Recognition of a response regulator by a nanobody

The site on this response regulator posed a problem of mixed chemistry. Aliphatic and aromatic side chains from helices and strands lay beside loops bearing amides, charges and exposed backbone. A binder had to cover the nonpolar surface while compensating any polar group that it deprived of water.

The target sequence was: MSSRDDQDTNASSPSSILLVEDNPGDARLVEEVSEDRGLADVLAIVTTGSDALDFVHQRGEYADAPPTGLVILDWHLPGVTGETVLAELNSDPATDHIPVIVTTGTVSEREVRTIYEQNANACLTKPTDPEELEEIIRAFEAFWLSAARLPPVNTGTERYSDR

The starting nanobody, numbered sequentially rather than by an antibody convention, was: EVQLVESGGRLVRTGGSLRLSCAASGLPLNTLRNSWFRQAPGKEREVVADINLGNGGTWHADFVKGRFTISRDNAKNTVYLQMNSLKPEDTAVYYCARLDLLSSELEPHWGQGTQVTVSS

In silico complex, binder last:
Amino acid sequence: MSSRDDQDTNASSPSSILLVEDNPGDARLVEEVSEDRGLADVLAIVTTGSDALDFVHQRGEYADAPPTGLVILDWHLPGVTGETVLAELNSDPATDHIPVIVTTGTVSEREVRTIYEQNANACLTKPTDPEELEEIIRAFEAFWLSAARLPPVNTGTERYSDR
Amino acid sequence: EVQLVESGGRLVRTGGSLRLSCAASGLPLNTLRNSWFRQAPGKEREVVADINLGNGGTWHADFVKGRFTISRDNAKNTVYLQMNSLKPEDTAVYYCARLDLLSSELEPHWGQGTQVTVSS
């Protein structure tokens, strides 16, 4: 009996942020931030839309991937496009609870309108500054760990949580 | 300055039902998700249910599936948790939490909590 059978209850934590980014310079920047700031356990990076879908559905080489809690999606992916990834995630009841932030390097009003009509949760200009990306990752991390750090509630003592 | 106010927690008997409400005020530009968490005395806070506020997709923890349902009313900026078939193990403070995007930054927000007590 492997250790997996000890975890046959629902998935509790950790959830991951999935960054979908095909540009090697942008991906390297994110890798540097995640290593330098101790975020590698929270952030996963894939470079194609096909890998993004496999990661979220935990199939193929990603069968052991952690559950996905947030997708940061480059709109301009070759092959399986950002639009296709967004549409597939939003149409599948197994994945439609996962919020998607779309990133784009060039903003046009028409493109932004299309992104929101496809039910993206948000559209951002791609972060070019490591501190911007770190703040996004830390805010997501804080959402799941905030029980340990939130202002006191009348019955709660702040506690660490298992991600 | 988003503020979340939970309401609806009270004492109920085993097998009873409650509906919790989470009303949001303030001006969130892009809301990603709203969650219900709970914390029983001496226990870690645990996620109960999530809703993706962009498309309405929902997720429920296995320990509440079939008994609890998260839902929303966007016109009222309110998220609900319908709790049926309550058990003493459901006794906890229930917290509403949101993850919003404001000015290109993710911002978590938490309510003050509402007490649910399920008596034998």

All structures and effects described here were computed, and none was confirmed by experiment. Each trial mutated the template, meaning the best nanobody so far, and was compared with it. CDR1, CDR2 and CDR3 denote the nanobody's variable loops.

1. Histidine was put in place of Trp59, a CDR2 residue that rested against the target's His97. Predicted binding was essentially unchanged, and the template was kept. The smaller ring still reached His97, suggesting that this contact did not require a full indole.

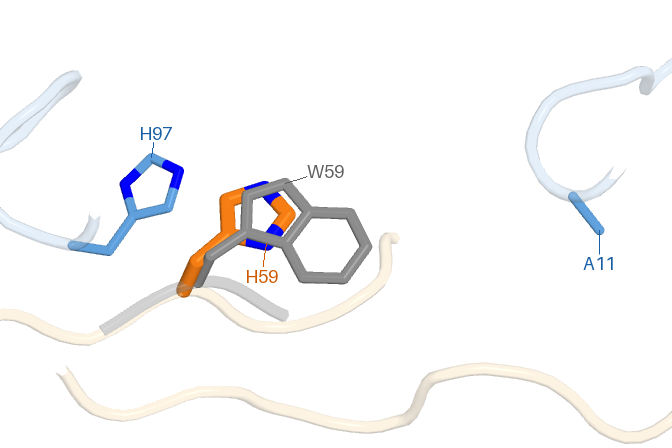
Histidine (orange) in place of Trp59 (gray), with target residues Ala11 and His97 in blue. Dashes in these pictures mark polar contacts in a single prediction; only those that persist from model to model count as bonds in the text.

2. Aspartate went in place of Asn55, phenylalanine in place of Ser104 and isoleucine in place of Leu106. On the target, Asn55 had hydrogen-bonded to Asn90 and the Asp96 backbone, Ser104 had grazed Leu124 and Ile136, and Leu106 had covered Ile136 and Ala139. The modelled interaction became much weaker, and no reliable arrangement emerged. A carboxylate beside Asp96 may have been repelled, although either CDR3 mutation could also have contributed.

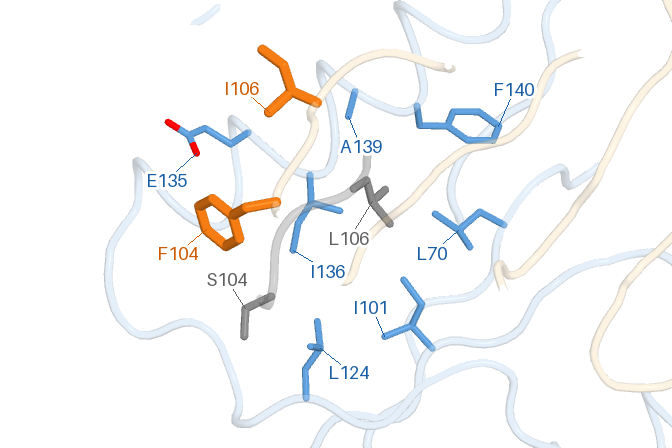
Isoleucine in place of Leu106 and phenylalanine in place of Ser104, superimposed on the earlier pose near target Leu124, Ile136 and Ala139.

3. Valine was tried in place of Leu99, which lay in CDR3 against the target's helical Phe143. This mutation was predicted to impair binding and left the nanobody's placement uncertain. Shorter and branched nearer the backbone, valine probably fitted the aromatic ring less well.

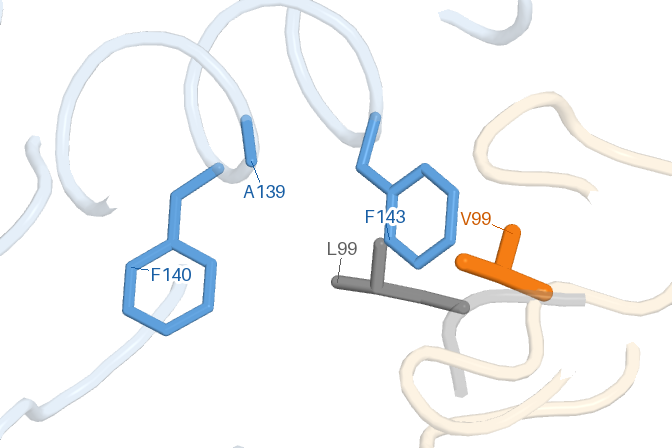
Valine in place of Leu99, with target Ala139, Phe140 and Phe143.

4. This trial combined tryptophan in place of Arg33, arginine in place of Gly57 and phenylalanine in place of Leu106. Arg33 of CDR1 had contacted the target's Pro99, Phe143 and Trp144, Gly57 had skimmed Asp96 and His97, and Leu106 had met Ile136 and Ala139. The variant was a far poorer predicted binder, without a dependable pose. All three residues had grown, so crowding was plausible, but its source could not be assigned.

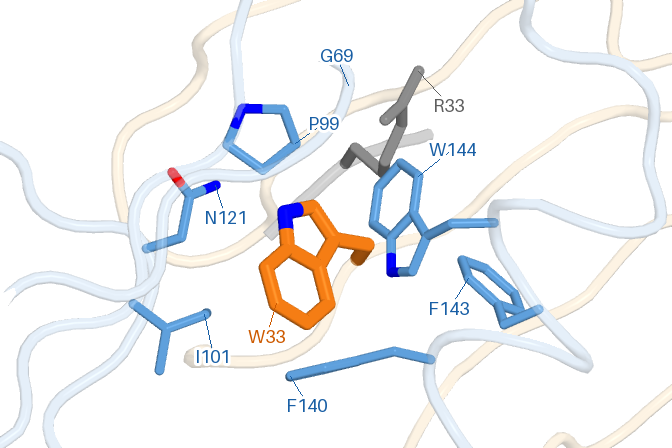
Tryptophan in place of Arg33, with target residues including Pro99, Phe143 and Trp144.

5. Serine stood in place of Asn52, tyrosine in place of Leu101 and threonine in place of Leu106. Asn52 of CDR2 had hydrogen-bonded to the target's Asn121 and the backbone of Asp96 and Ile98. Leu101 had lain against target Ala122 and Leu124, and Leu106 against Ile136 and Ala139. Together the mutations were expected to reduce affinity greatly. No trustworthy pose resulted; serine may have been too short to bridge the same partners, and the new CDR3 hydroxyls may have been costly to bury.

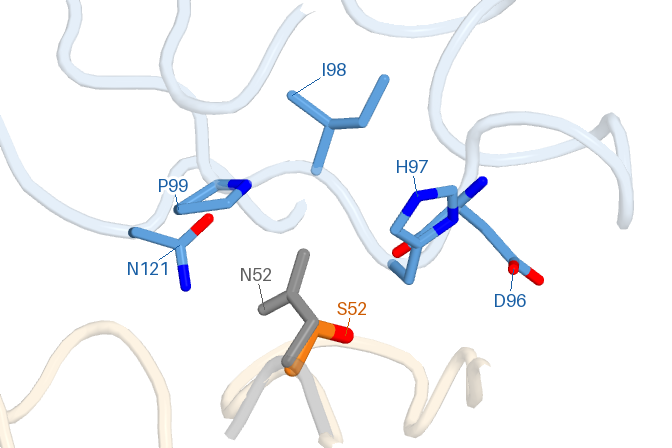
Serine in place of Asn52, superimposed on the earlier pose near target Asp96, Ile98 and Asn121.

6. CDR1 received serine in place of Leu29, which had no persistent partner, and proline in place of Thr31, which brushed the target's Asn121. The modelled interaction got stronger, and this variant became the template. In an adjusted pose, the Pro31 backbone hydrogen-bonded to Asn121 and framework Trp110 reached target Ala147, while the binder's Arg33 left Phe143. Proline may have stiffened the loop in a useful shape, although neither mutation was tested alone.

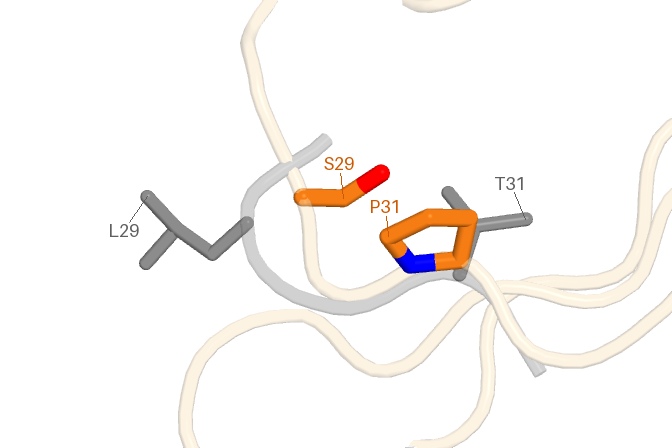
Proline in place of Thr31 and serine in place of Leu29, with no target residue near enough to be drawn.

7. Serine was introduced in place of Gly57, which lightly touched the target's Asp96 and His97 from CDR2. The mutation was expected to reduce affinity. Serine gained a hydrogen bond to Asp96, but the nanobody moved and its Asn55 lost target Asn90 and Asn119. The new bond apparently did not repay the disturbance to its neighbors.

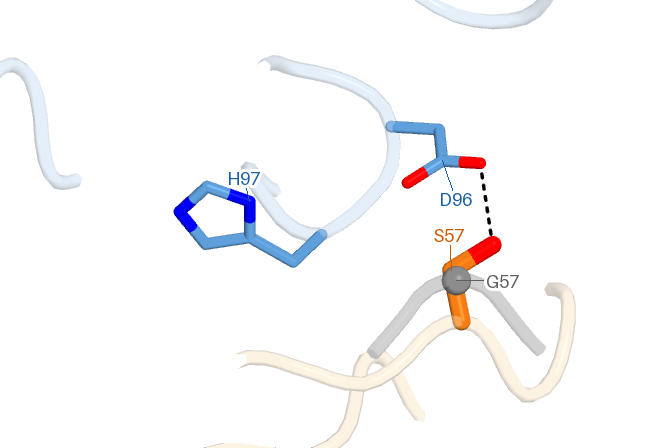
Serine in place of Gly57, beside target Asp96 and His97.

8. Serine went in place of Pro108, a CDR3 residue lying against the target's Phe143. Expected affinity stayed about level, so the template was retained. Serine kept the contact, implying that the proline ring was dispensable there.

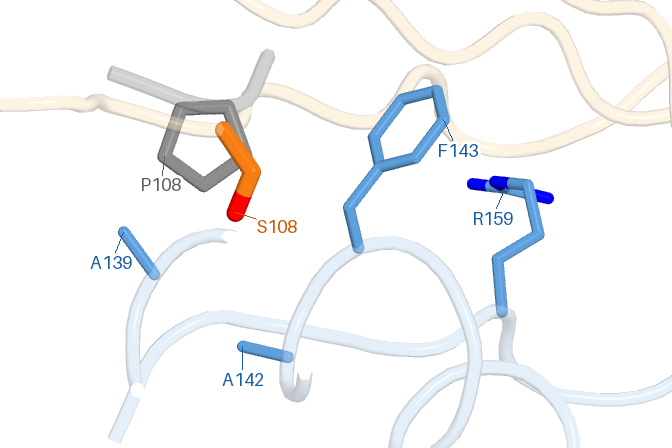
Serine in place of Pro108, with target Ala139, Ala142 and Phe143.

9. Tyrosine was set in place of Asn30, which hydrogen-bonded to the target's Tyr116 and touched Ala122 from CDR1. A poorer predicted binder resulted. Tyrosine found no lasting partner, and contacts elsewhere rearranged as the nanobody shifted. The ring was probably too large for the space beside Ala122.

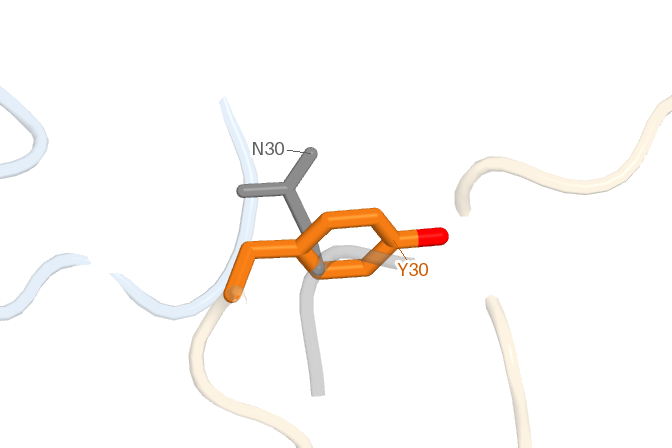
Tyrosine in place of Asn30, with the old binder superimposed on the new pose and no target residue near enough to be drawn.

10. CDR2 took glutamine in place of Asn55, tyrosine in place of Gly57 and glutamate in place of Trp59. Asn55 had bonded to the target's Asn90 and Asp96 backbone, Gly57 had grazed Asp96 and His97, and Trp59 had leaned on His97. The combination was predicted to impair binding severely and gave no credible pose. A longer amide, added bulk or an acid near Asp96 could each have spoiled the fit to this loop.

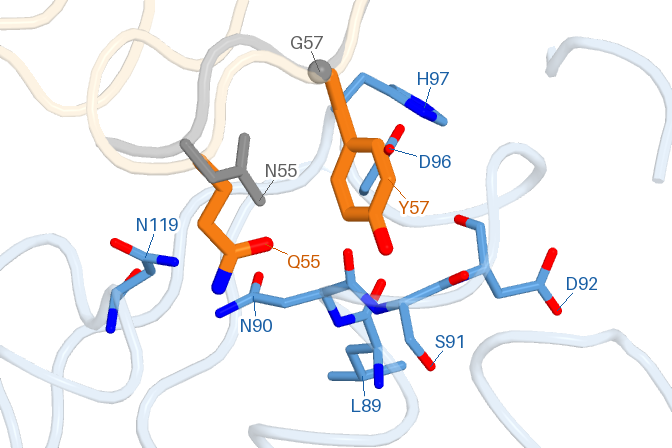
Glutamine in place of Asn55 and tyrosine in place of Gly57, superimposed on the earlier pose near target Asn90, Asp96 and His97.

11. Threonine was put in place of Pro28, leucine in place of Ser104 and isoleucine in place of Glu107. Of the old residues, only Ser104 had even slight regular contact, with the target's Leu124 and Ile136. The modelled interaction hardly changed, and none of the mutations was kept. Leu104 settled against target Leu124 and Glu132, and the binder's Glu105 drew away from the like-charged Glu135. These seemingly favorable changes did not explain the level result.

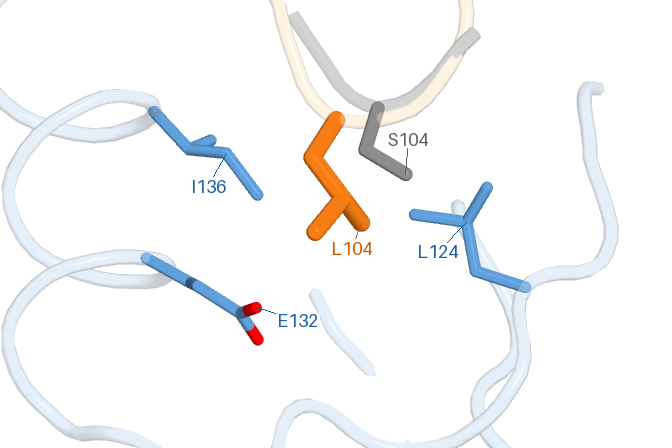
Leucine in place of Ser104, with target Leu124, Glu132 and Ile136.

12. Tyrosine went in place of Arg33, asparagine in place of Gly54 and isoleucine in place of Leu99. Arg33 had bonded to the target's Gly69 backbone and lain against Pro99 and Trp144; Gly54 had skimmed Asn119 and Asn121, and Leu99 had met Phe140 and Phe143. Affinity was expected to fall. Tyr33 contacted Pro99 and Phe143, Asn54 bonded to the Asn119 backbone, and Ile99 kept both partners. However, the binder's Leu32, Asn55 and Leu101 all lost some packing, which perhaps outweighed the gains.

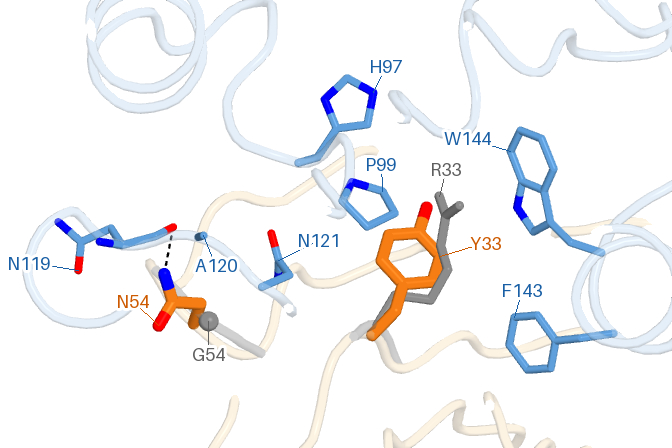
Tyrosine in place of Arg33 and asparagine in place of Gly54, with target Pro99, Asn119, Asn121 and Phe143.

13. Methionine was tried in place of Arg33, with leucine in place of Ser104 and alanine in place of Pro108. Arg33 had engaged the target's Gly69, Pro99 and Trp144, Ser104 had brushed Leu124 and Ile136, and Pro108 had touched Phe143. The set was predicted to improve binding, and all three mutations entered the template. Met33 retained Pro99 and Trp144, Leu104 packed against Leu124 and Glu132, and Ala108 stayed on Phe143. Removing a charge from nonpolar surroundings may have helped, as may the added leucine surface, but the contributions were not separated.

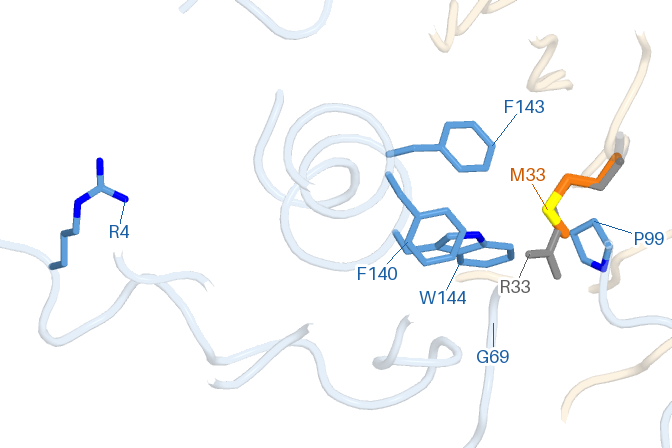
Methionine in place of Arg33, with target Gly69, Pro99, Phe143 and Trp144.

14. CDR3 received isoleucine in place of Ser103, tyrosine in place of Leu104 and lysine in place of Leu106. Ser103 had grazed the target's Leu124, Leu104 had covered Leu124 and Glu132, and Leu106 had sat among Ile136, Ala139 and Phe140. The modelled interaction weakened sharply. The pose changed, and none of the new residues held a stable contact. Lysine's charge probably suited the nonpolar helix face poorly, though the other mutations may have shared the blame.

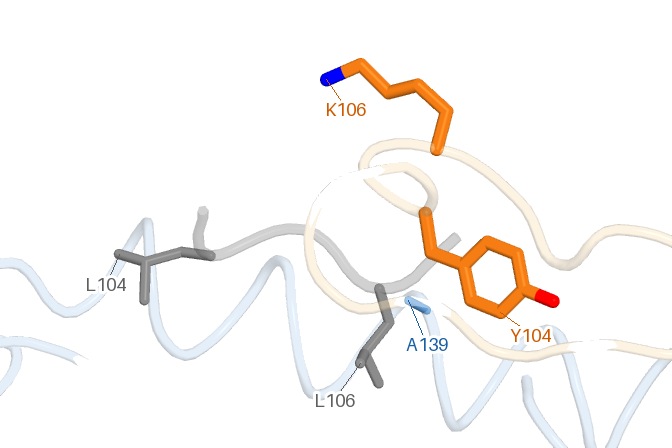
Lysine in place of Leu106 and tyrosine in place of Leu104, with the old binder superimposed on the new pose near target Ala139.

15. Threonine stood in place of Asp50, isoleucine in place of Leu99 and arginine in place of Ala108. Asp50 of CDR2 had just reached the target's Trp144, Leu99 had contacted Phe140 and Phe143, and Ala108 had shared Phe143. This was a much poorer predicted binder, with no well-defined placement. Altered branching and a long, charged side chain may have disrupted packing around Phe143; an effect of losing Asp50 could not be excluded.

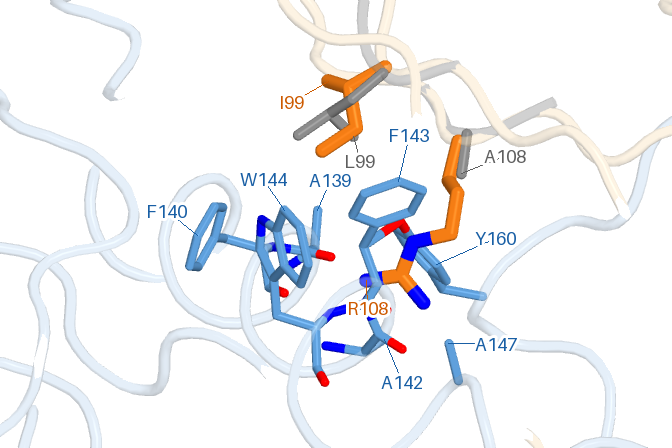
Arginine in place of Ala108 and isoleucine in place of Leu99, superimposed on the earlier pose near target Phe140, Phe143 and Trp144.

16. Leucine was set in place of Asn30, which in this template touched the target's Ala122 but no longer bonded to Tyr116. The mutation was expected to enhance affinity and was carried forward. Leucine kept the Ala122 contact, while the binder's Met33, Val47 and Asp62 gained target Phe143, Ala147 and Pro152, respectively. A nonpolar side chain of moderate size presumably suited the alanine methyl better than an amide or the bulkier tyrosine.

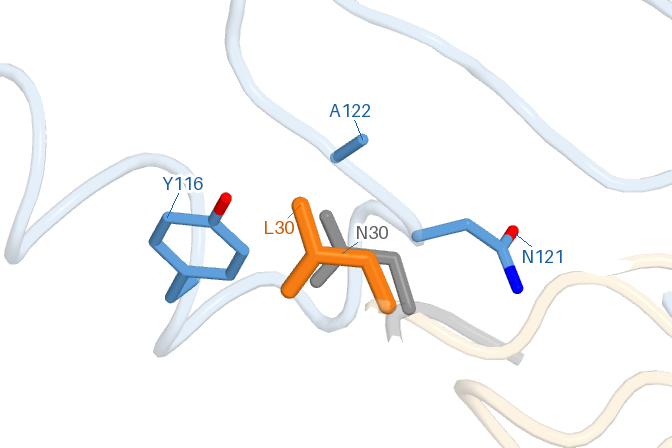
Leucine in place of Asn30, with target Tyr116, Asn121 and Ala122.

17. Glutamate went in place of Gly57, which skimmed the target's Asp96 and His97, and glycine in place of Leu104, which rested on Leu124 and Glu132. The pair was predicted to impair binding greatly. Glu57 pressed against the like-charged Asp96, Gly104 scarcely reached Leu124, and the binder's Pro31 and Arg45 lost backbone hydrogen bonds to the target. Both repulsion and lost packing were plausible causes.

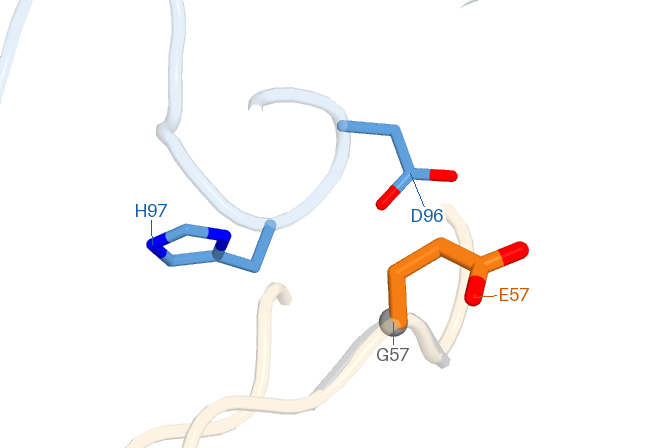
Glutamate in place of Gly57, with the old binder superimposed on the new pose near target Asp96 and His97.

18. Glutamate was put in place of Gly54, a CDR2 residue in faint contact with the target's Asn119 and Asn121. The modelled interaction got far weaker. Glutamate packed against both amides, but the nanobody shifted, breaking the backbone bonds from its Pro31 to Asn121 and from its Arg45 to target Ala148. Taken with the asparagine of trial 12, this suggested little room for a side chain.

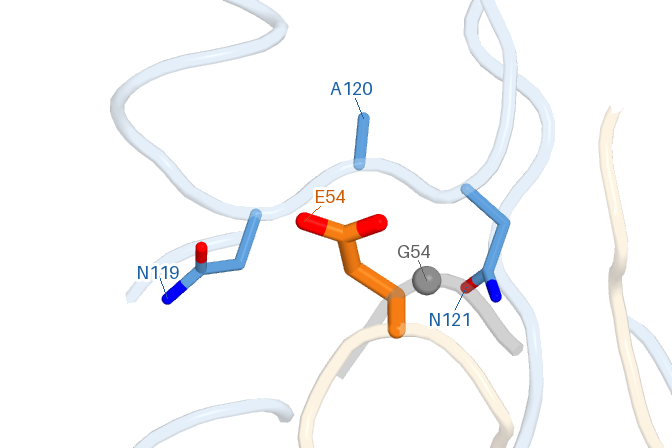
Glutamate in place of Gly54, with target Asn119, Ala120 and Asn121.

The best design came from trial 16 and was a far better predicted binder than the starting nanobody. It carried Ser29 and Pro31 from trial 6, Met33, Leu104 and Ala108 from trial 13, and the added Leu30.

Its sequence was: EVQLVESGGRLVRTGGSLRLSCAASGLPSLPLMNSWFRQAPGKEREVVADINLGNGGTWHADFVKGRFTISRDNAKNTVYLQMNSLKPEDTAVYYCARLDLLSLELEAHWGQGTQVTVSS

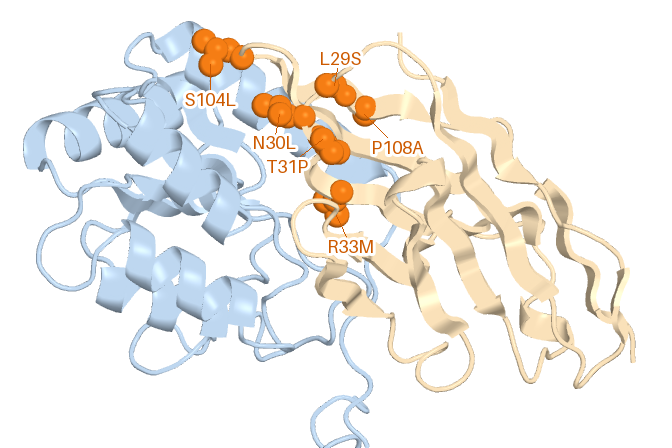
The final complex, with the target pale blue, the binder pale orange and side chains that differ from the start as orange spheres.

Overall, the predictions favored moderately sized nonpolar side chains over the target's helix and strand surface. In CDR3, Leu99 and the small Ala97 and Ala108 surrounded target Phe143, Leu106 covered Ile136 and Phe140, and Leu101 and Leu104 met Leu124. In CDR1, Leu30 lay on target Ala122, Leu32 and Met33 shared Pro99, and the backbone at Pro31 and Leu32 bonded to Asn121.

Against the polar loops, they favored the binder's short amides, Asn52 and Asn55, with glycine at 54 and 57 and either ring tried at 59. In the final model, framework Arg45 and Val47 also paired with the target's Ala148 backbone, and the binder's Asp50 formed a salt bridge with Arg149. The predictions disfavored added side chains at binder positions 54 and 57, tyrosine at 30 and valine at 99. Less certainly, because these came only in combinations, they disfavored acids near target Asp96, aromatic rings at binder position 33 and positive charges at 106 or 108.